Researcher: How can a small helical protein grip a surface where aromatic and aliphatic side chains lie among many charged ones? The target is an ABC transporter domain-containing protein from an unclassified Roseburia, and the binder has 94 residues.

Target: MQALKIEKLYLKHGGFLLRDFNMELEVGQIHVITGKSGSGKSTLFRAIGGALRPEAGRILYYGKEMYEDELKIRKRMSVIYDAPNFNMELSPERLAREWKKFEPWFDREAFTSYMNRLELEMNQRVKLYSVEKCRKLMLALALSRNPELLVMDDVTSGVDTQSRQVMWEIVERYRSKQELTILFSSHHEEELLLADRVWNLDGRGKRDEVFL

Starting binder: MTNKEAIEKILEILKEELKKKGYDDLADSVSTALYYFQVQFFSPDTSKESKEFVLDVMKDILEEMLEEVKEDGDEDAVELIEELLELIEEELEQ

Folding the sequences together gives this model.
């Protein structure tokens, strides 16, 4: 059973063009997207998250396109983009409280537990967090939605080795208790070893920077 | 101006009014509502069901907020919330 299937995908954003991209991510597997620094990986993750419409092709989530089953797909999937997508003026305690109003499946008790394990302040405004702390918060928020599919765009970027280890231990502990399918990217080569399969984006948009 | 653009603008105004009056918790709720509204109404491929869910949650939040600001006598906030509720009802009827 496939958590994610991408068929003949064409993406355009700025000077970047991804053409005829195909992939399959089986339930319970960990796959990694690799490629040179640039907008290609993040553009793909935005398309997977439903924030960017592809030029052509389709993305299937558990066999359905986003428009066919949006609420169920969004409930099952957490996406961590390369930048925060939440109100930085709020404390994590306030974020969790307000998010629960719009996402009843958000688990505030799990969130508190993740925050404690990541050694993050519940009552300090997020804008005061370091980059590292903000990355750890993004993971805590994403897992607290109890996802079945977790998509992470370079979530350990700017995080020291010890903290990255704690973050991945939290993910592995989550996976030991419930089925989780993961698609991620990382600049840390040792983290690529976590994946069951690698999808390299180099050569799919590098040679042709022409818009469709 | 479309109905959804009006809702977005009035939410921003309400947020600032609540901040000025010291309703920090209510301002946070409006800020979060604005975020989810923007995601559902200005992103591609959002479903009618998803939009209605967000509008229903916003309606509940605003109705509860209206009771609190009426007790405090903040007529500016009352007017903004009542206008939002009318616009939300119109959007739900579509």
């Amino acid at each position: 059973m496939q958590a994610l299937k991408i068929e003949k995908l064409y993406l355009k954003h700025g000077g970047f063009l991804l053409r005829d991209f195909n992939m399959e991510l089986e339930v319970g597997q960990i796959h990694v997207i690799t490629g040179k620094s640039g907008s290609g990986k993040s553009t793909l993750f935005r398309a997977i998250g439903g924030a960017l419409r592809p030029e052509a092709g389709r993305i299937l989530y558990y066999g359905k396109e986003m428009y066919e089953d949006e609420l169920k797909i969004r409930k099952r999937m957490s996406v961590i983009y390369d930048a925060p997508n939440f109100n930085m003026e709020l404390s994590p305690e306030r974020l969790a409280r307000e998010w629960k109003k719009f996402e009843p499946w958000f688990d505030r008790e799990a969130f508190t537990s993740y925050m404690n394990r990541l050694e993050l302040e519940m009552n300090q405004r997020v804008k005061l967090y370091s980059v590292e702390k903000c990355r750890k918060l993004m993971l805590a928020l994403a897992l607290s939605r109890n996802p079945e599919l977790l998509v992470m765009d370079d979530v350990t970027s700017g995080v020291d080795t010890q903290s990255r280890q704690v973050m991945w231990e939290i993910v592995e502990r989550y996976r030991s208790k419930q089925e989780l399918t993961i698609l991620f990217s990382s600049h840390h080569e040792e983290e690529l070893l976590l994946a069951d399969r690698v999808w390299n984006l180099d050569g799919r948009g590098k040679r042709d920077e022409v818009f469709l | 101006m479309t109905n959804k653009e009006a809702i977005e603008k009035i939410l921003e105004i309400l947020k600032e009014e609540l901040k000025k009056k010291g309703y920090d918790d209510l301002a946070d709720s409006v800020s979060t509502a604005l975020y989810y509204f923007q995601v559902q109404f200005f992103s591609p491929d959002t479903s009618k069901e998803s939009k209605e869910f967000v509008l229903d949650v916003m309606k509940d939040i605003l109705e509860e907020m209206l009771e609190e600001v009426k007790e405090d006598g903040d007529e500016d906030a009352v007017e903004l919330i009542e206008e939002l509720l009318e616009l939300i009802e119109e959007e739900l009827e579509q």

Modeller: It has to cover the greasy patches while leaving nearby polar groups with partners or water. The structures here are computed, so every effect on binding is a prediction too. Each trial is compared with the baseline, the best design so far.

Researcher: Take binder S47→A. This loop serine rests against target E70 and hydrogen-bonds to it through side chain and backbone.

Modeller: It comes out far behind in the prediction, with no reliable bound structure. Losing the hydroxyl probably unfastens the loop from E70.

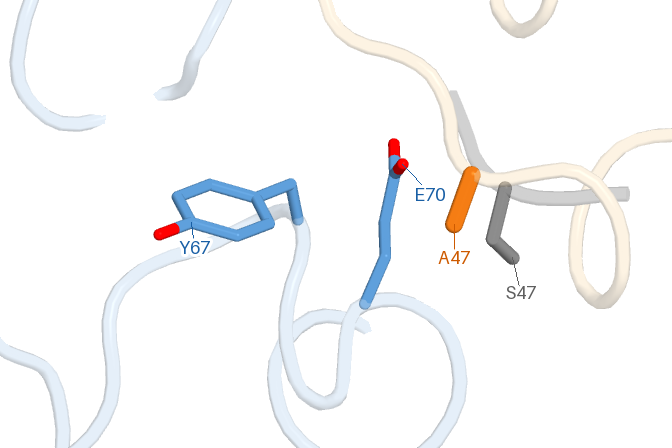
Binder S47→A near target Y67 and E70, with the old side chain gray, the new one orange and target residues blue. In every panel, a dashed line is a polar contact in that particular model; a bond that most other predictions lack is treated as absent in the text.

Researcher: What about E49→L, V57→I and M58→Y in binder helix 3? E49 touches target L71, V57 touches K101 and F102, and M58 touches F102.

Modeller: The calculation strongly disfavors the set and cannot place the binder with confidence. Extra bulk may crowd F102, but no single mutation can be blamed.

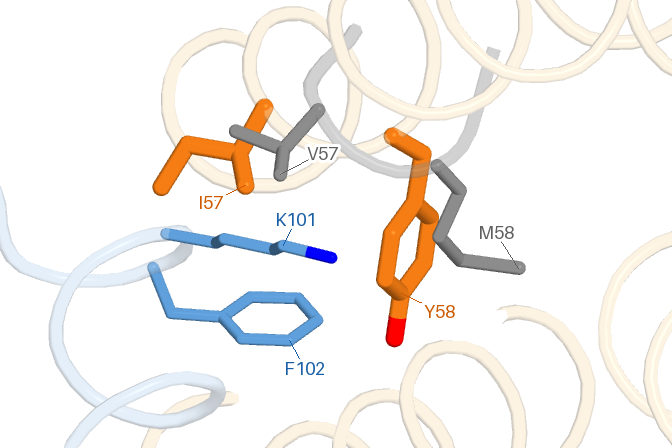
Binder V57→I and M58→Y beside target K101 and F102.

Researcher: And A33→V, in binder helix 2, where alanine lies against target F102?

Modeller: That is predicted to be highly deleterious, leaving no dependable complex. The gap beside the ring seems too tight for a branched side chain.

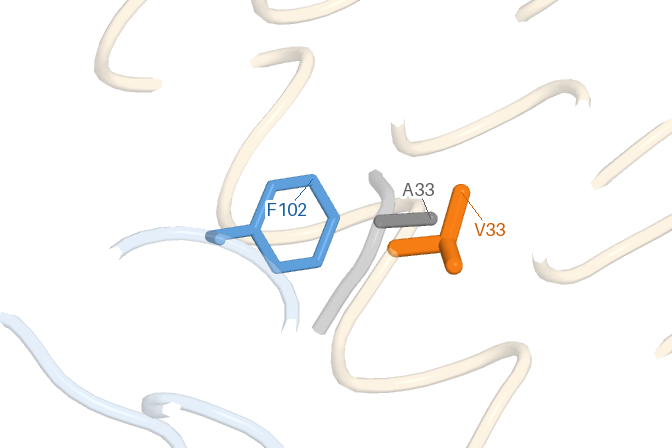
Binder A33→V beside target F102.

Researcher: Binder S29, in the same helix, hydrogen-bonds to target E98 and K101. What does S29→F do?

Modeller: It falls far behind in the prediction, and the binding mode is uncertain. A large ring probably fits poorly between those charged side chains, and it cannot replace the hydrogen bonds.

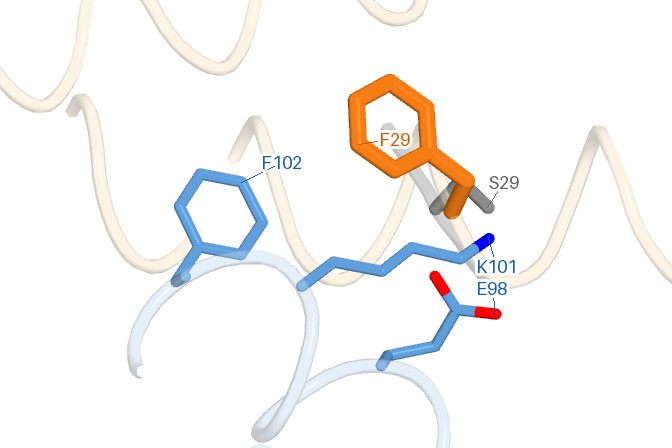
Binder S29→F near target E98, K101 and F102.

Researcher: How about F53→R in binder helix 3? The phenylalanine only grazes target F102 and P104.

Modeller: The calculation favors it, so it enters the baseline. The arginine hydrogen-bonds to the backbone of F102, suggesting that a long donor suits this spot better than a loosely placed ring. Binder D45 gains contact with target M66 and Y67, and binder S50 trades contact with L71 for a hydrogen bond to E70.

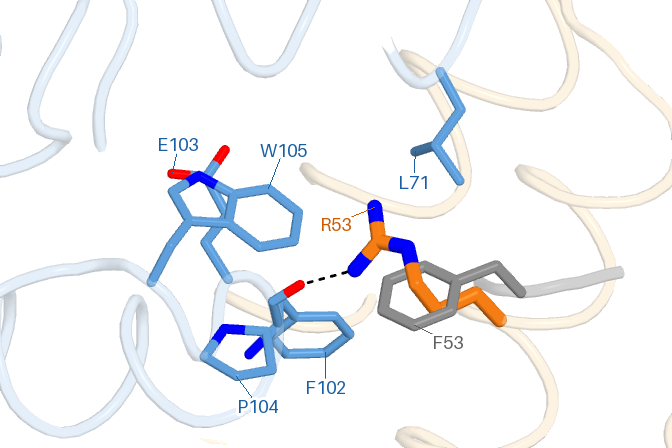
Binder F53→R near target L71, F102, E103, P104 and W105.

Researcher: Consider binder S29→N, D45→W and V57→E together. S29 hydrogen-bonds to target E98, loop residue D45 forms a salt bridge with target R53 and touches M66 and Y67, and V57 lies on K101 and F102.

Modeller: The combination is predicted to be severely deleterious, with no trustworthy arrangement of the chains. Putting a charge against F102 could be costly, though the mutations cannot be separated.

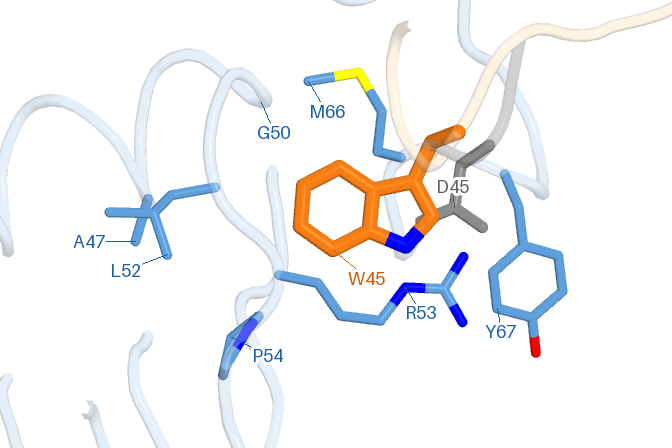
Binder D45→W near target G50, L52, R53, M66 and Y67.

Researcher: What of Y36→F in binder helix 2? The tyrosine currently sits against target F102 and E103.

Modeller: It comes out ahead in the prediction and is carried forward. The ring keeps both contacts and adds W99, so this aromatic patch apparently has little need of the hydroxyl. Binder Y35 also gains contact with W99, and binder R53 with target W105.

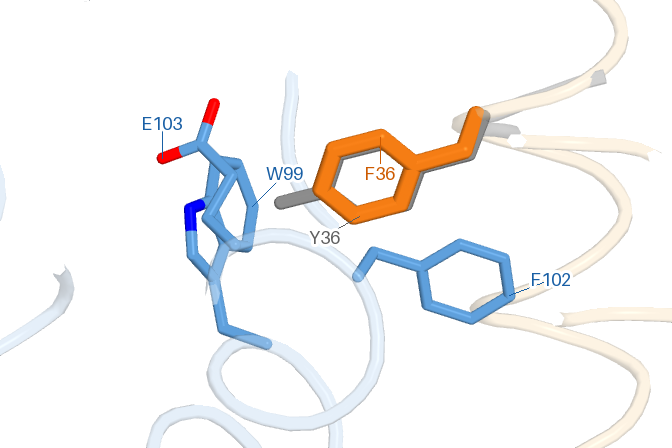
Binder Y36→F beside target W99, F102 and E103.

Researcher: Binder D25, in helix 2, leans on target R94 and forms a salt bridge with it. And D25→E?

Modeller: That is predicted to be neutral, and the baseline keeps aspartate. Glutamate still touches R94, with a backbone hydrogen bond in place of the salt bridge. The extra length seems to offer no net gain.

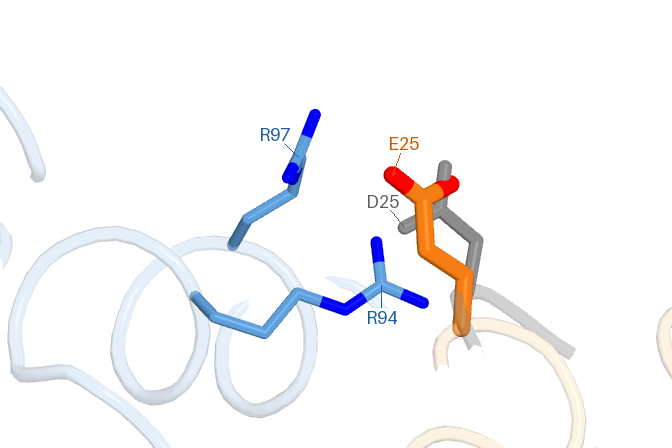
Binder D25→E near target R94 and R97.

Researcher: What happens with binder R53→Q? The arginine bonds to the target's F102 backbone and lies against W105.

Modeller: The calculation disfavors it. Glutamine loses both contacts and merely brushes L71, which binder S50 touches again. Being polar is apparently not enough: arginine's reach and flat, charged tip probably matter.

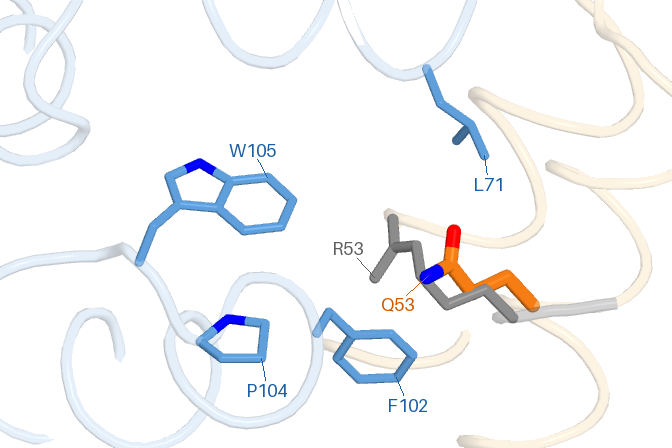
Binder R53→Q near target L71, F102, P104 and W105.

Researcher: And P44→L in the binder loop, where proline contacts target A51 and R53?

Modeller: It comes out behind in the prediction. Leucine touches A51 and R74. Binder D45 leaves M66 and Y67 and makes backbone hydrogen bonds to G50 and R74, while binder Y35 gains F86. Proline's rigidity may hold the loop in a more useful shape.

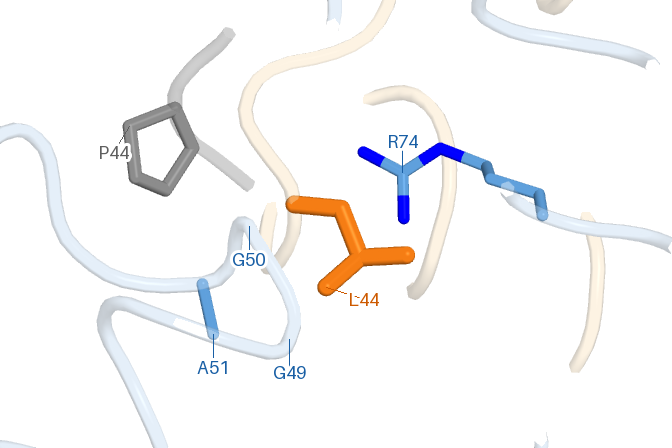
Binder P44→L near target G49, G50, A51 and R74, with the old binder overlaid on the new pose.

Researcher: How does binder S29→G fare? The serine hydrogen-bonds to target E98 and K101.

Modeller: It is predicted to be deleterious. Glycine hardly reaches E98, although binder D25 gains a salt bridge to R97 and binder Y35 gains contacts with F86 and the N85 backbone. The cost could lie in the lost hydrogen bonds or in glycine's tendency to loosen helices.

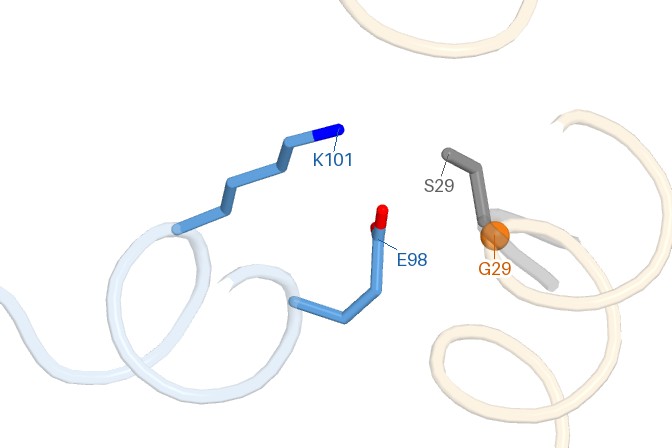
Binder S29→G beside target E98 and K101.

Researcher: What about S50→K in binder helix 3, where serine hydrogen-bonds to target E70?

Modeller: The calculation heavily disfavors it and yields no credible complex. Lysine complements the charge of E70, but may be too long for the space.

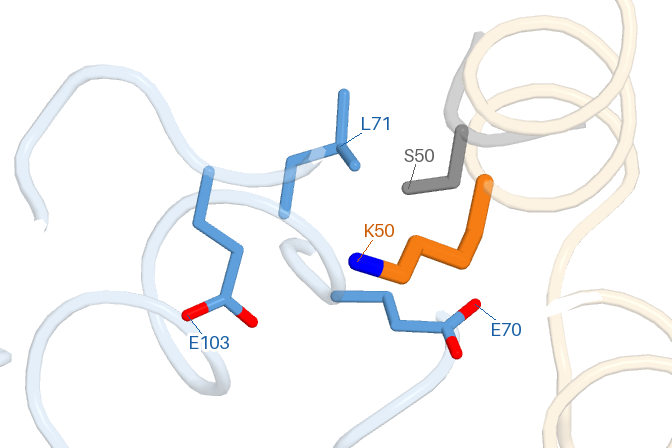
Binder S50→K near target E70, L71 and E103.

Researcher: Take binder D28→N, R53→M and V57→L. D28, in helix 2, touches target L90 and forms a salt bridge with R94. Binder R53 meets W105 and the F102 backbone, and V57 meets K101 and F102.

Modeller: Together they land far behind in the prediction, with no confidently placed binder. They remove two charged groups that had partners and enlarge a residue beside F102. Any of these could contribute.

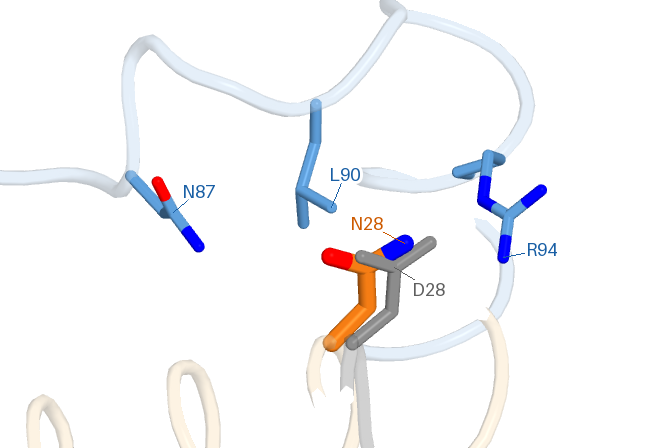
Binder D28→N near target N87, L90 and R94.

Researcher: And binder S29→A, Q40→Y and D45→Y? S29 bonds to target E98 and K101, and Q40, in helix 2, just skims E70. D45 pairs with target R53 and touches M66 and Y67.

Modeller: This set is predicted to be beneficial, and all three join the baseline. A29 only brushes E98, Y40 rests on R74, and Y45 on G50 and M66. Binder S43 gains hydrogen bonds to R74 and the G50 backbone, and binder S31 settles against N87, while binder P44 loses A51 and E49 loses L71.

The rings may add useful packing, but credit belongs to the set. The hydrogen bonds at position 29 and the salt bridge at 45 appear dispensable here, so glycine's earlier cost may reflect helix flexibility.

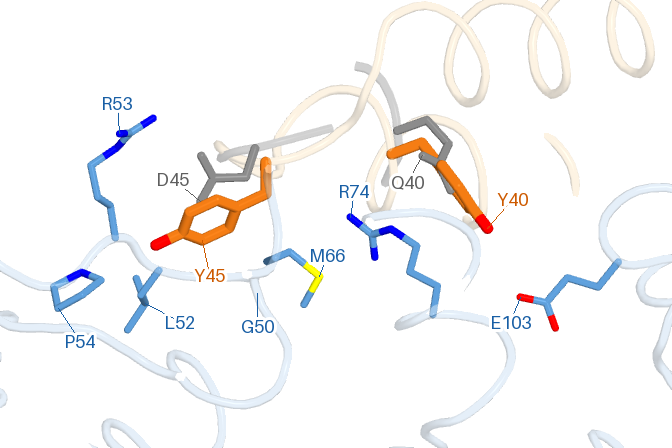
Binder D45→Y and Q40→Y near target G50, R53, M66 and R74.

Researcher: What about T32→V in binder helix 2? The threonine lies against target E98 and F102.

Modeller: It comes out far ahead in the prediction and is kept. Valine touches the same two residues, so the contacts alone don't explain the gain. Swapping a hydroxyl for a methyl preserves the shape and probably avoids burying a polar group beside F102.

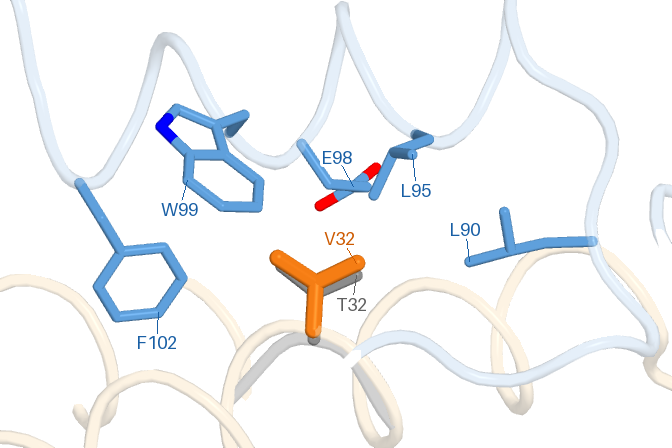
Binder T32→V near target L90, L95, E98, W99 and F102.

Researcher: Which design is best overall?

Modeller: The one carrying S29→A, T32→V, Y36→F, Q40→Y, D45→Y and F53→R. It is predicted to bind far better than the start, with a confidently modelled interface.

Final binder: MTNKEAIEKILEILKEELKKKGYDDLADAVSVALYFFQVYFFSPYTSKESKERVLDVMKDILEEMLEEVKEDGDEDAVELIEELLELIEEELEQ

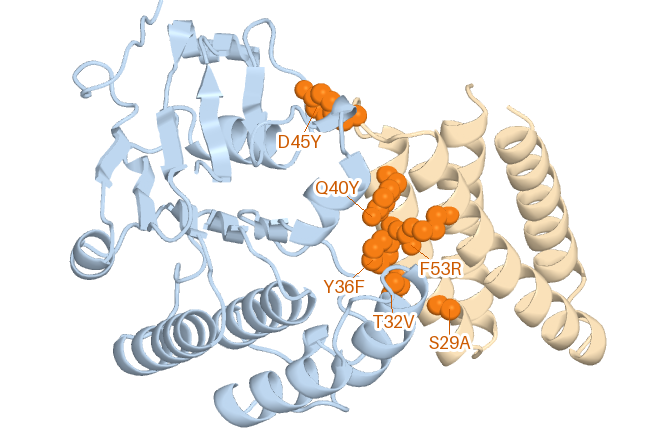
The final complex, with the target pale blue, the binder pale orange and side chains that differ from the start as orange spheres.

Researcher: So what does this target want from a binder?

Modeller: The predictions favor a snug, nonpolar cover for target F102, made by binder V32, A33, F36, V54, V57, M58 and I61, with Y35 and F36 against W99. Binder position 33 seems to need a tiny side chain, and 29 a small one other than glycine.

Around that core, they favor arginine at binder 53 for the target's F102 backbone and W105, and serines at 47 and 50 for E70. Binder D25 and D28 pair with target R94, and D24 with R125. Proline suits loop position 44, while tyrosines at 40 and 45, favored as part of a set, cover target R74 and M66.

The calculations argue against bulk at binder 29, 33 or 50, a hydroxyl at 32 or 36, and giving up the hydrogen-bonding side chains of binder S47 and R53.